# Mutating a minibinder against a Treponema BrnT family toxin

The target was a BrnT family toxin from Treponema.

Target sequence: MEWDKAKNELNIRKHGISFDEASEIFNDPNLIEFFDSAHSTECEARYICYGVTSKYLVLAVVYTDRCGNIRLISARKASGKERDIYYDRLRAIYNSL

Starting binder sequence: SLADEAKANVKDIKENPEGDPDAEAKIGHELRDVLAAESPEGRKIAMKFLIEITMAMNEKADQ

Predicted complex (target, then binder):
């Protein structure tokens, strides 16, 4: 997993979230991932995902995937609507148990 | 009981906006440890309260 140092610094200024913190969501077993067809190319897939940090903060993280190389592009706190999508996934897991 | 303890912890998180986020996150991690355990009943209880604690911590972060 990799990122541009300048983008990380910008993301901290804009959103108060470092890419080190954002990378924690990839340890979330309940991560939800959406393909961003509008910004994807045949050579580089772009995704928007929702997951929690080690502090249980739900983030919205944008990343690209180029042949298994994940590159973080932006990270911010999830909106209320985005958090509801994440909670609904957790509720589905609960209902299946 | 796990359910009683988890319910009290969720209440404390919701009612204490100045609570320590690290202590609150530790409760979430303890619930995840239960989810990794083999007990089906324990997993369902842990999942229920993991949802509630996650929601409470994110609502506080909005303030």
């Amino acid at each position: 997993m990799e990122w541009d140092k300048a983008k990380n610094e910008l993301n901290i200024r804009k959103h108060g979230i470092s890419f080190d913190e954002a990378s924690e969501i990839f340890n979330d077993p309940n991560l939800i991932e959406f393909f961003d067809s509008a910004h994807s190319t045949e050579c580089e897939a772009r995704y928007i995902c929702y997951g929690v940090t080690s502090k249980y903060l739900v983030l919205a993280v944008v990343y690209t995937d180029r042949c298994g190389n994940i590159r973080l592009i932006s990270a911010r706190k999830a909106s209320g609507k985005e958090r509801d999508i994440y909670y609904d996934r957790l509720r589905a897991i609960y209902n299946s148990l | 009981s796990l359910a009683d303890e988890a319910k009290a912890n969720v209440k404390d998180i919701k009612e204490n906006p100045e609570g320590d986020p690290d202590a609150e996150a530790k409760i979430g991690h303890e619930l995840r440890d239960v989810l990794a355990a083999e007990s089906p009943e324990g997993r369902k209880i842990a999942m229920k309260f993991l949802i509630e604690i996650t929601m409470a911590m994110n609502e506080k972060a909005d303030q």

Every structure and binding effect described here was computed, and none was measured.

## 1. E41->L

Binder E41, in helix 3, had no lasting contact with the target. With leucine there, predicted binding was essentially unchanged, and the starting design remained the parent. L41 found no partner either, which probably explains the indifference.

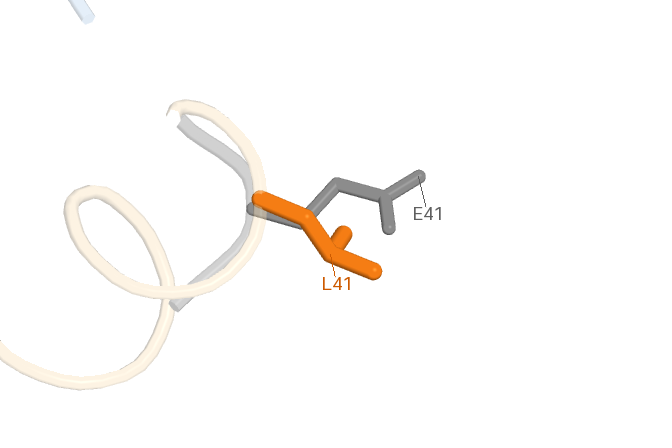
E41->L, with the old side chain in gray and the new in orange; target residues, blue in these close-ups, are too distant to appear here. Dashes in these pictures mark polar contacts in a single prediction; a bond that most other predictions lack is treated as absent in the text.

## 2. P21->S

Binder P21, in helix 2, also lacked a steady target partner. The predicted effect was large and positive, and this variant became the parent.

S21 stayed off the target, but binder D22, L50 and I53 gained packing against target K55, L90 and Y56, respectively. Binder G28 lost its backbone hydrogen bond to target Y56, and binder R32 its salt bridge to target D28. Removing the rigid proline may have let the helices settle differently.

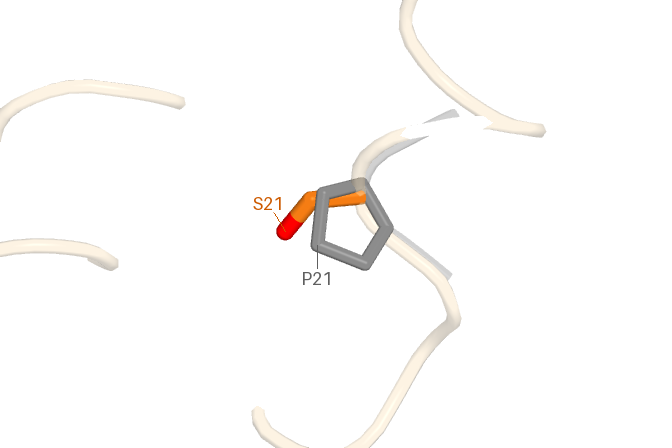
P21->S, with no target residue near enough to draw.

## 3. D22->K + K44->R + M57->L + N58->D

Binder D22 formed a salt bridge with target K55, while binder K44 lay against target Y94 and L97, and binder M57 against target Y56. Binder N58 hydrogen-bonded to the backbone of target Y56 and V58.

Predicted binding was much weaker, and the parent was kept. The variant could not be placed reliably on the target. Charge repulsion at binder position 22 and loss of the amide donor at 58 are plausible causes, though neither was tested alone.

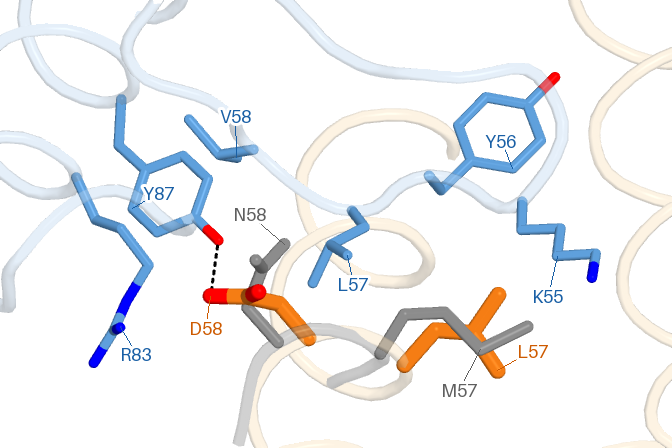
N58->D and M57->L beside target K55, Y56, L57, V58, R83 and Y87.

## 4. T54->I

Binder T54, in helix 3, rested on target Y87. The mutation had a strongly negative predicted effect and was dropped.

I54 leaned on target Y56 instead. That tyrosine lost its hydrogen bond with binder R32 and its packing with binder L50, although it regained the bond to binder G28. In this parent, the larger side chain may have disturbed its neighbours around the ring.

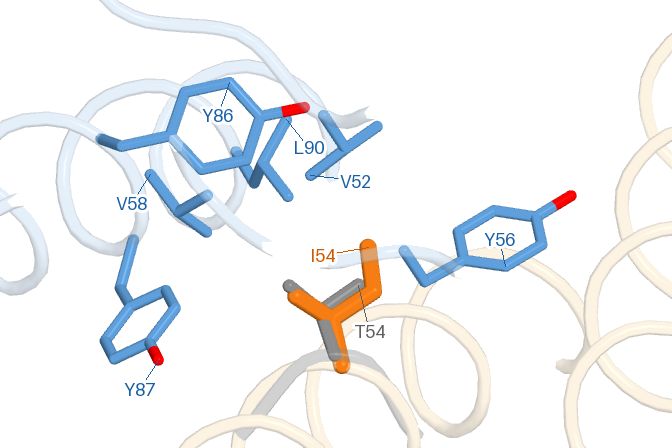
T54->I among target V52, Y56, V58, Y86, Y87 and L90.

## 5. G28->V

Binder G28, in helix 2, only grazed target Y56. Valine made predicted binding much weaker, so the glycine stayed. V28 packed against the tyrosine, but binder H29 lost backbone-mediated hydrogen bonds with target S54 and Y56. The added bulk probably held helix 2 away from this target segment.

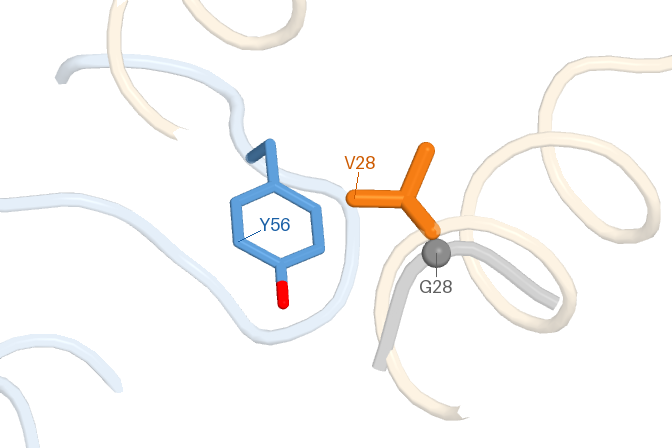
G28->V next to target Y56.

## 6. G28->A + T54->S

In the parent, binder G28 brushed target Y56 and binder T54 lay on target Y87. The predicted effect was strongly negative, and neither mutation was kept.

Binder A28 packed against target Y56, while binder S54 hydrogen-bonded to target Y87 and the Y56 backbone. Despite these gains, binder H29 again lost its backbone bond to target Y56. Even a methyl group may crowd position 28, though the serine could share the blame.

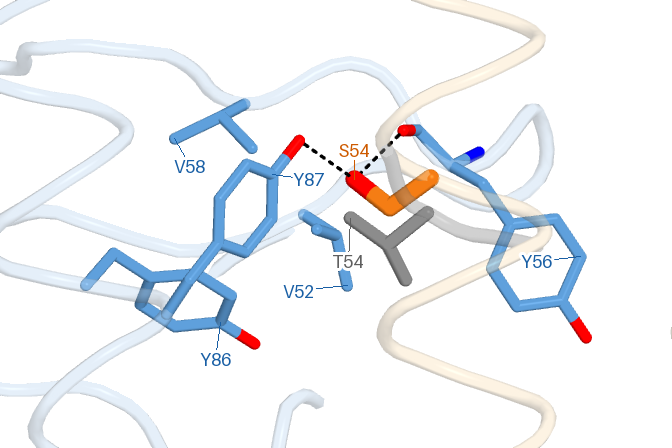
T54->S with target V52, Y56, V58, Y86 and Y87.

## 7. D22->E + I27->L + R32->S + T54->I

Binder D22 paired with target K55, binder R32 hydrogen-bonded to target Y56, and binder T54 touched target Y87. Binder I27 had no regular target contact. The variant was predicted to bind much more weakly and was set aside.

Binder E22 and S32 scarcely reached the old partners, L27 stayed off the target, and I54 again moved to target Y56. The lost salt bridge may have contributed, but the mutations' effects could not be separated.

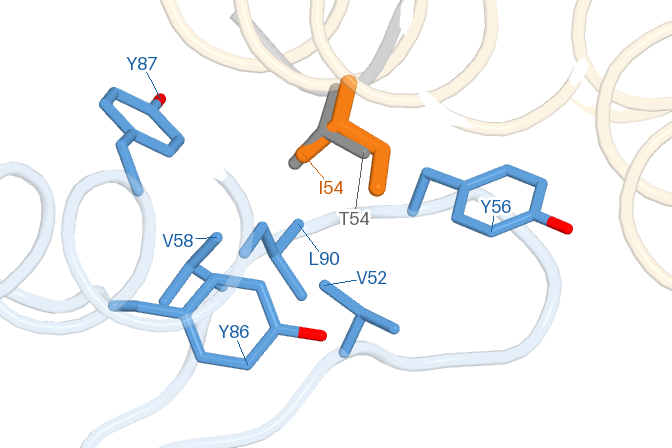
T54->I in this variant, with target V52, Y56, V58, Y86, Y87 and L90.

## 8. R43->M + I53->R

In helix 3, binder R43 skimmed target L97 and binder I53 sat against target Y56. Much weaker predicted binding left the parent in place.

Binder M43 and R53 packed against those same residues, but binder H29 lost hydrogen bonds to target S54 and Y56, and binder R32 its bond to the tyrosine. A long, charged side chain beside that ring may have disrupted the network.

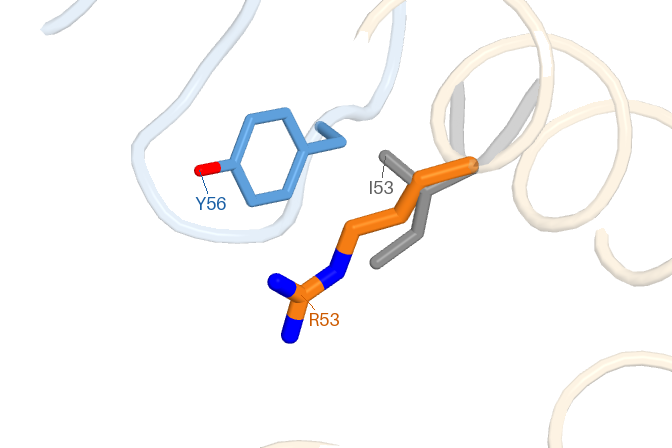
I53->R beside target Y56.

## 9. R43->S + L50->D

Binder L50 spanned target Y56 and L90, whereas binder R43 hardly met target L97. The predicted effect was negative, and the pair was discarded.

Binder S43 made no steady contact, D50 kept only a glancing one with target Y56, and binder R32 let go of that tyrosine. A carboxylate probably suited this nonpolar patch poorly.

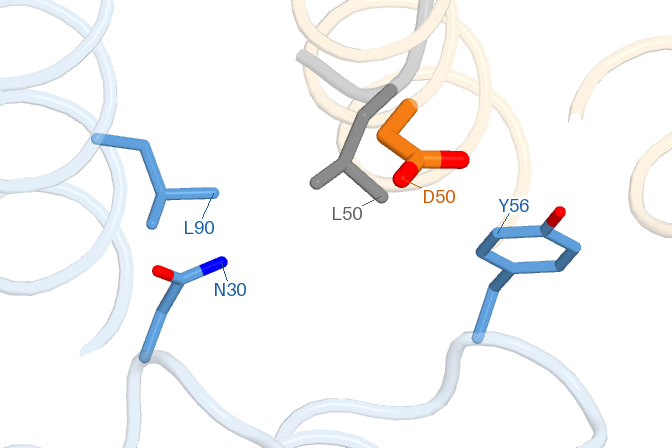
L50->D with target N30, Y56 and L90.

## 10. A25->Q

Binder A25, in helix 2, nestled against target K55 and Y56. Predicted binding became much weaker, and alanine was retained. Q25 packed against target S54 and K55 instead, while binder D22 lost its salt bridge to that lysine. The longer side chain likely intruded on the charge pair.

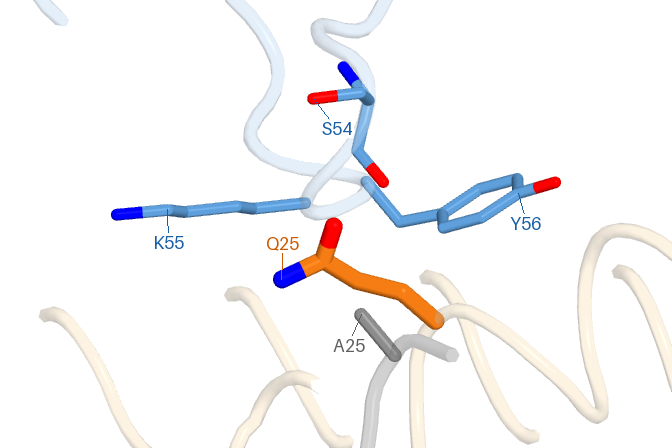
A25->Q alongside target S54, K55 and Y56.

## 11. K44->M

Binder K44 lay along target Y94 and L97 and hydrogen-bonded to the L97 backbone. Methionine had a large negative predicted effect and was not carried forward.

M44 preserved the packing but could not donate the hydrogen bond. Binder M47 also lost contact with target L97. The lysine's amino group may therefore help secure the target's C-terminal end.

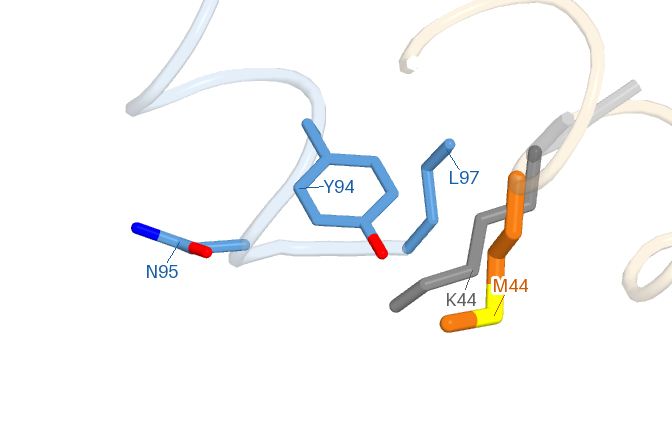
K44->M near target Y94, N95 and L97.

## 12. K44->F + L50->Q

Binder K44 held target Y94 and L97, and binder L50 touched target Y56 and L90. Replacing both gave much weaker predicted binding, so the parent stood.

The binder shifted on the target. Its F44 made only slight contact with target Y94, and its Q50 kept target Y56 but not L90. Losing the lysine's hydrogen bond may again have mattered, along with reduced nonpolar packing.

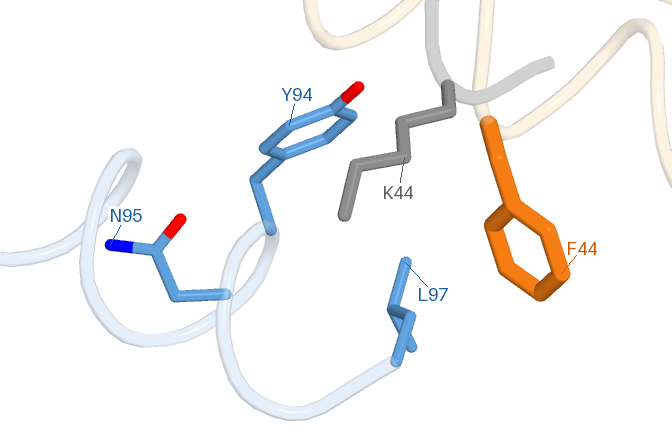
K44->F with target Y94, N95 and L97.

## 13. M55->E

Binder M55, in helix 3, rested against target Y87. The predicted effect was neutral, and the parent did not change. E55 kept that packing and added a salt bridge to target R91. The cost of stripping water from the charges may have offset the gain.

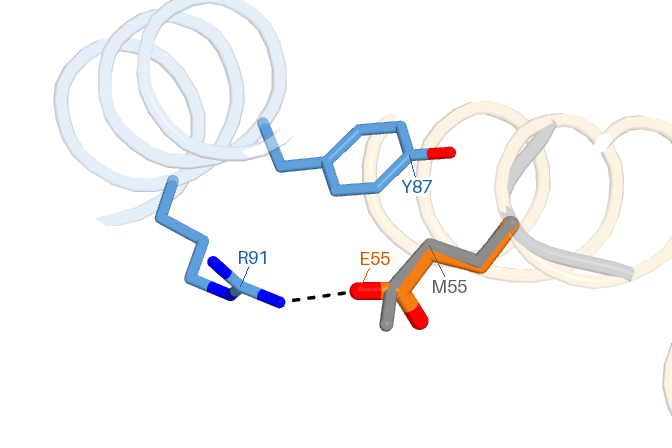
M55->E beside target Y87 and R91.

## 14. R32->L + S39->G

Binder R32 both packed against and hydrogen-bonded to target Y56, while binder S39 sat in a loop with no steady target contact. Predicted binding was stronger, making this variant the new parent.

L32 kept the packing without the hydrogen bond, and G39 remained off the target. The contacts did not explain the gain, which could have come from either mutation or both.

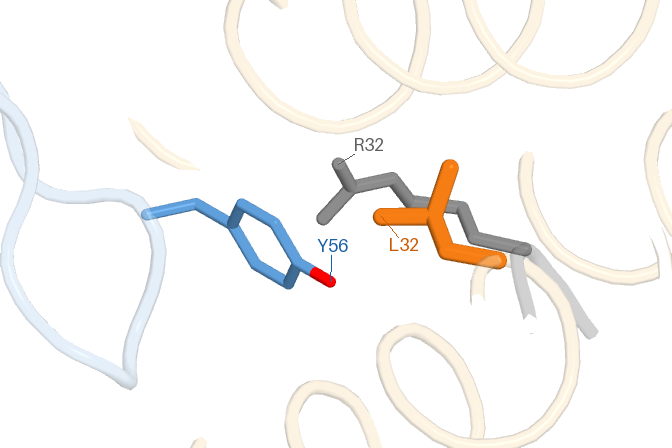
R32->L next to target Y56.

## 15. F49->M + E52->D

Neither F49 nor E52, both in binder helix 3, consistently touched the target. Predicted binding stayed about the same, and the mutations were not adopted. The replacements made no lasting contacts either, suggesting that these positions lay outside the binding face.

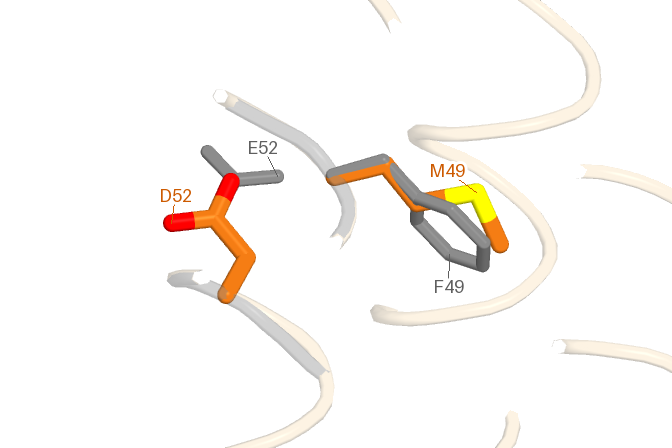
F49->M and E52->D, with no target residue within drawing range.

## 16. N9->L + I27->L + L32->F + T54->I

Binder N9, in helix 1, and I27 had no stable target partners. Binder L32 touched target Y56, and binder T54 touched target Y87. Together the mutations had a positive predicted effect, and all were kept.

Binder I54 now packed against target V52, Y56 and Y87, while binder L9, L27 and F32 made no steady target contact. Binder G28 regained its backbone bond to target Y56, and binder M47 lost target L90.

In variants 4 and 7, isoleucine had given up target Y87. The different surrounding residues may have let it fill the nonpolar patch here, although no single mutation can be credited.

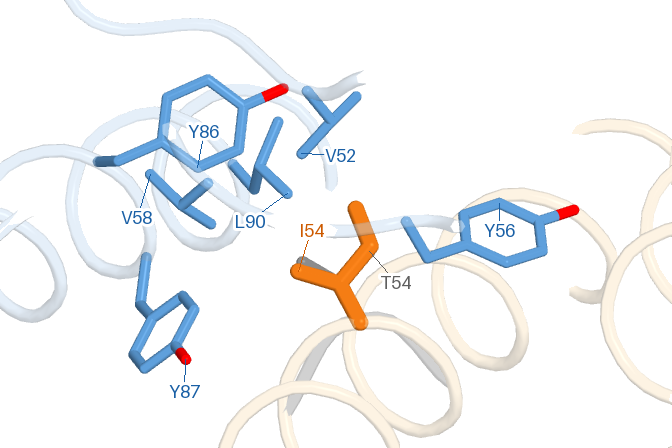
T54->I surrounded by target V52, Y56, V58, Y86, Y87 and L90.

## What the target wants from a binder

Variant 16 was the best design, with much stronger predicted binding than the start. It carried N9->L + P21->S + I27->L + R32->F + S39->G + T54->I.

Final sequence: SLADEAKALVKDIKENPEGDSDAEAKLGHELFDVLAAEGPEGRKIAMKFLIEIIMAMNEKADQ

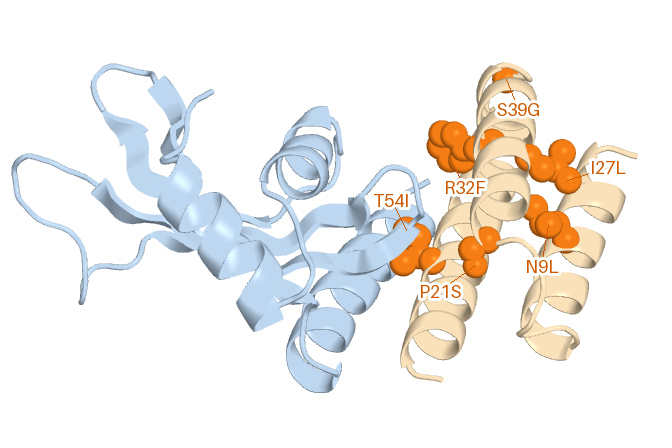
The final complex, with the target in pale blue, the binder in pale orange and side chains that differ from the start as orange spheres.

The predictions favored enclosing target Y56, using small binder residues at A25 and G28, hydrogen bonds from H29, and nonpolar side chains at L50, I53 and M57. Binder I54 extended this packing to target V52 and Y87, but was favored only in the final combination. Binder M47, I51 and M55 covered the target helix from Y87 to Y94, with glutamate tolerated at 55.

The favored designs also kept polar anchors: binder D22 and D62 paired with target K55 and R83, respectively, and binder K44 and N58 bonded to the target backbone. Outside the contact surface, serine was strongly preferred to proline at binder position 21.

The predictions argued against bulk at binder positions 25 and 28 and nonpolar replacements at 44. Combined mutations also cast doubt on polar residues at 50 and charges at 53 or 58. Added contacts were no guarantee of stronger predicted binding, especially when existing hydrogen bonds or salt bridges were lost.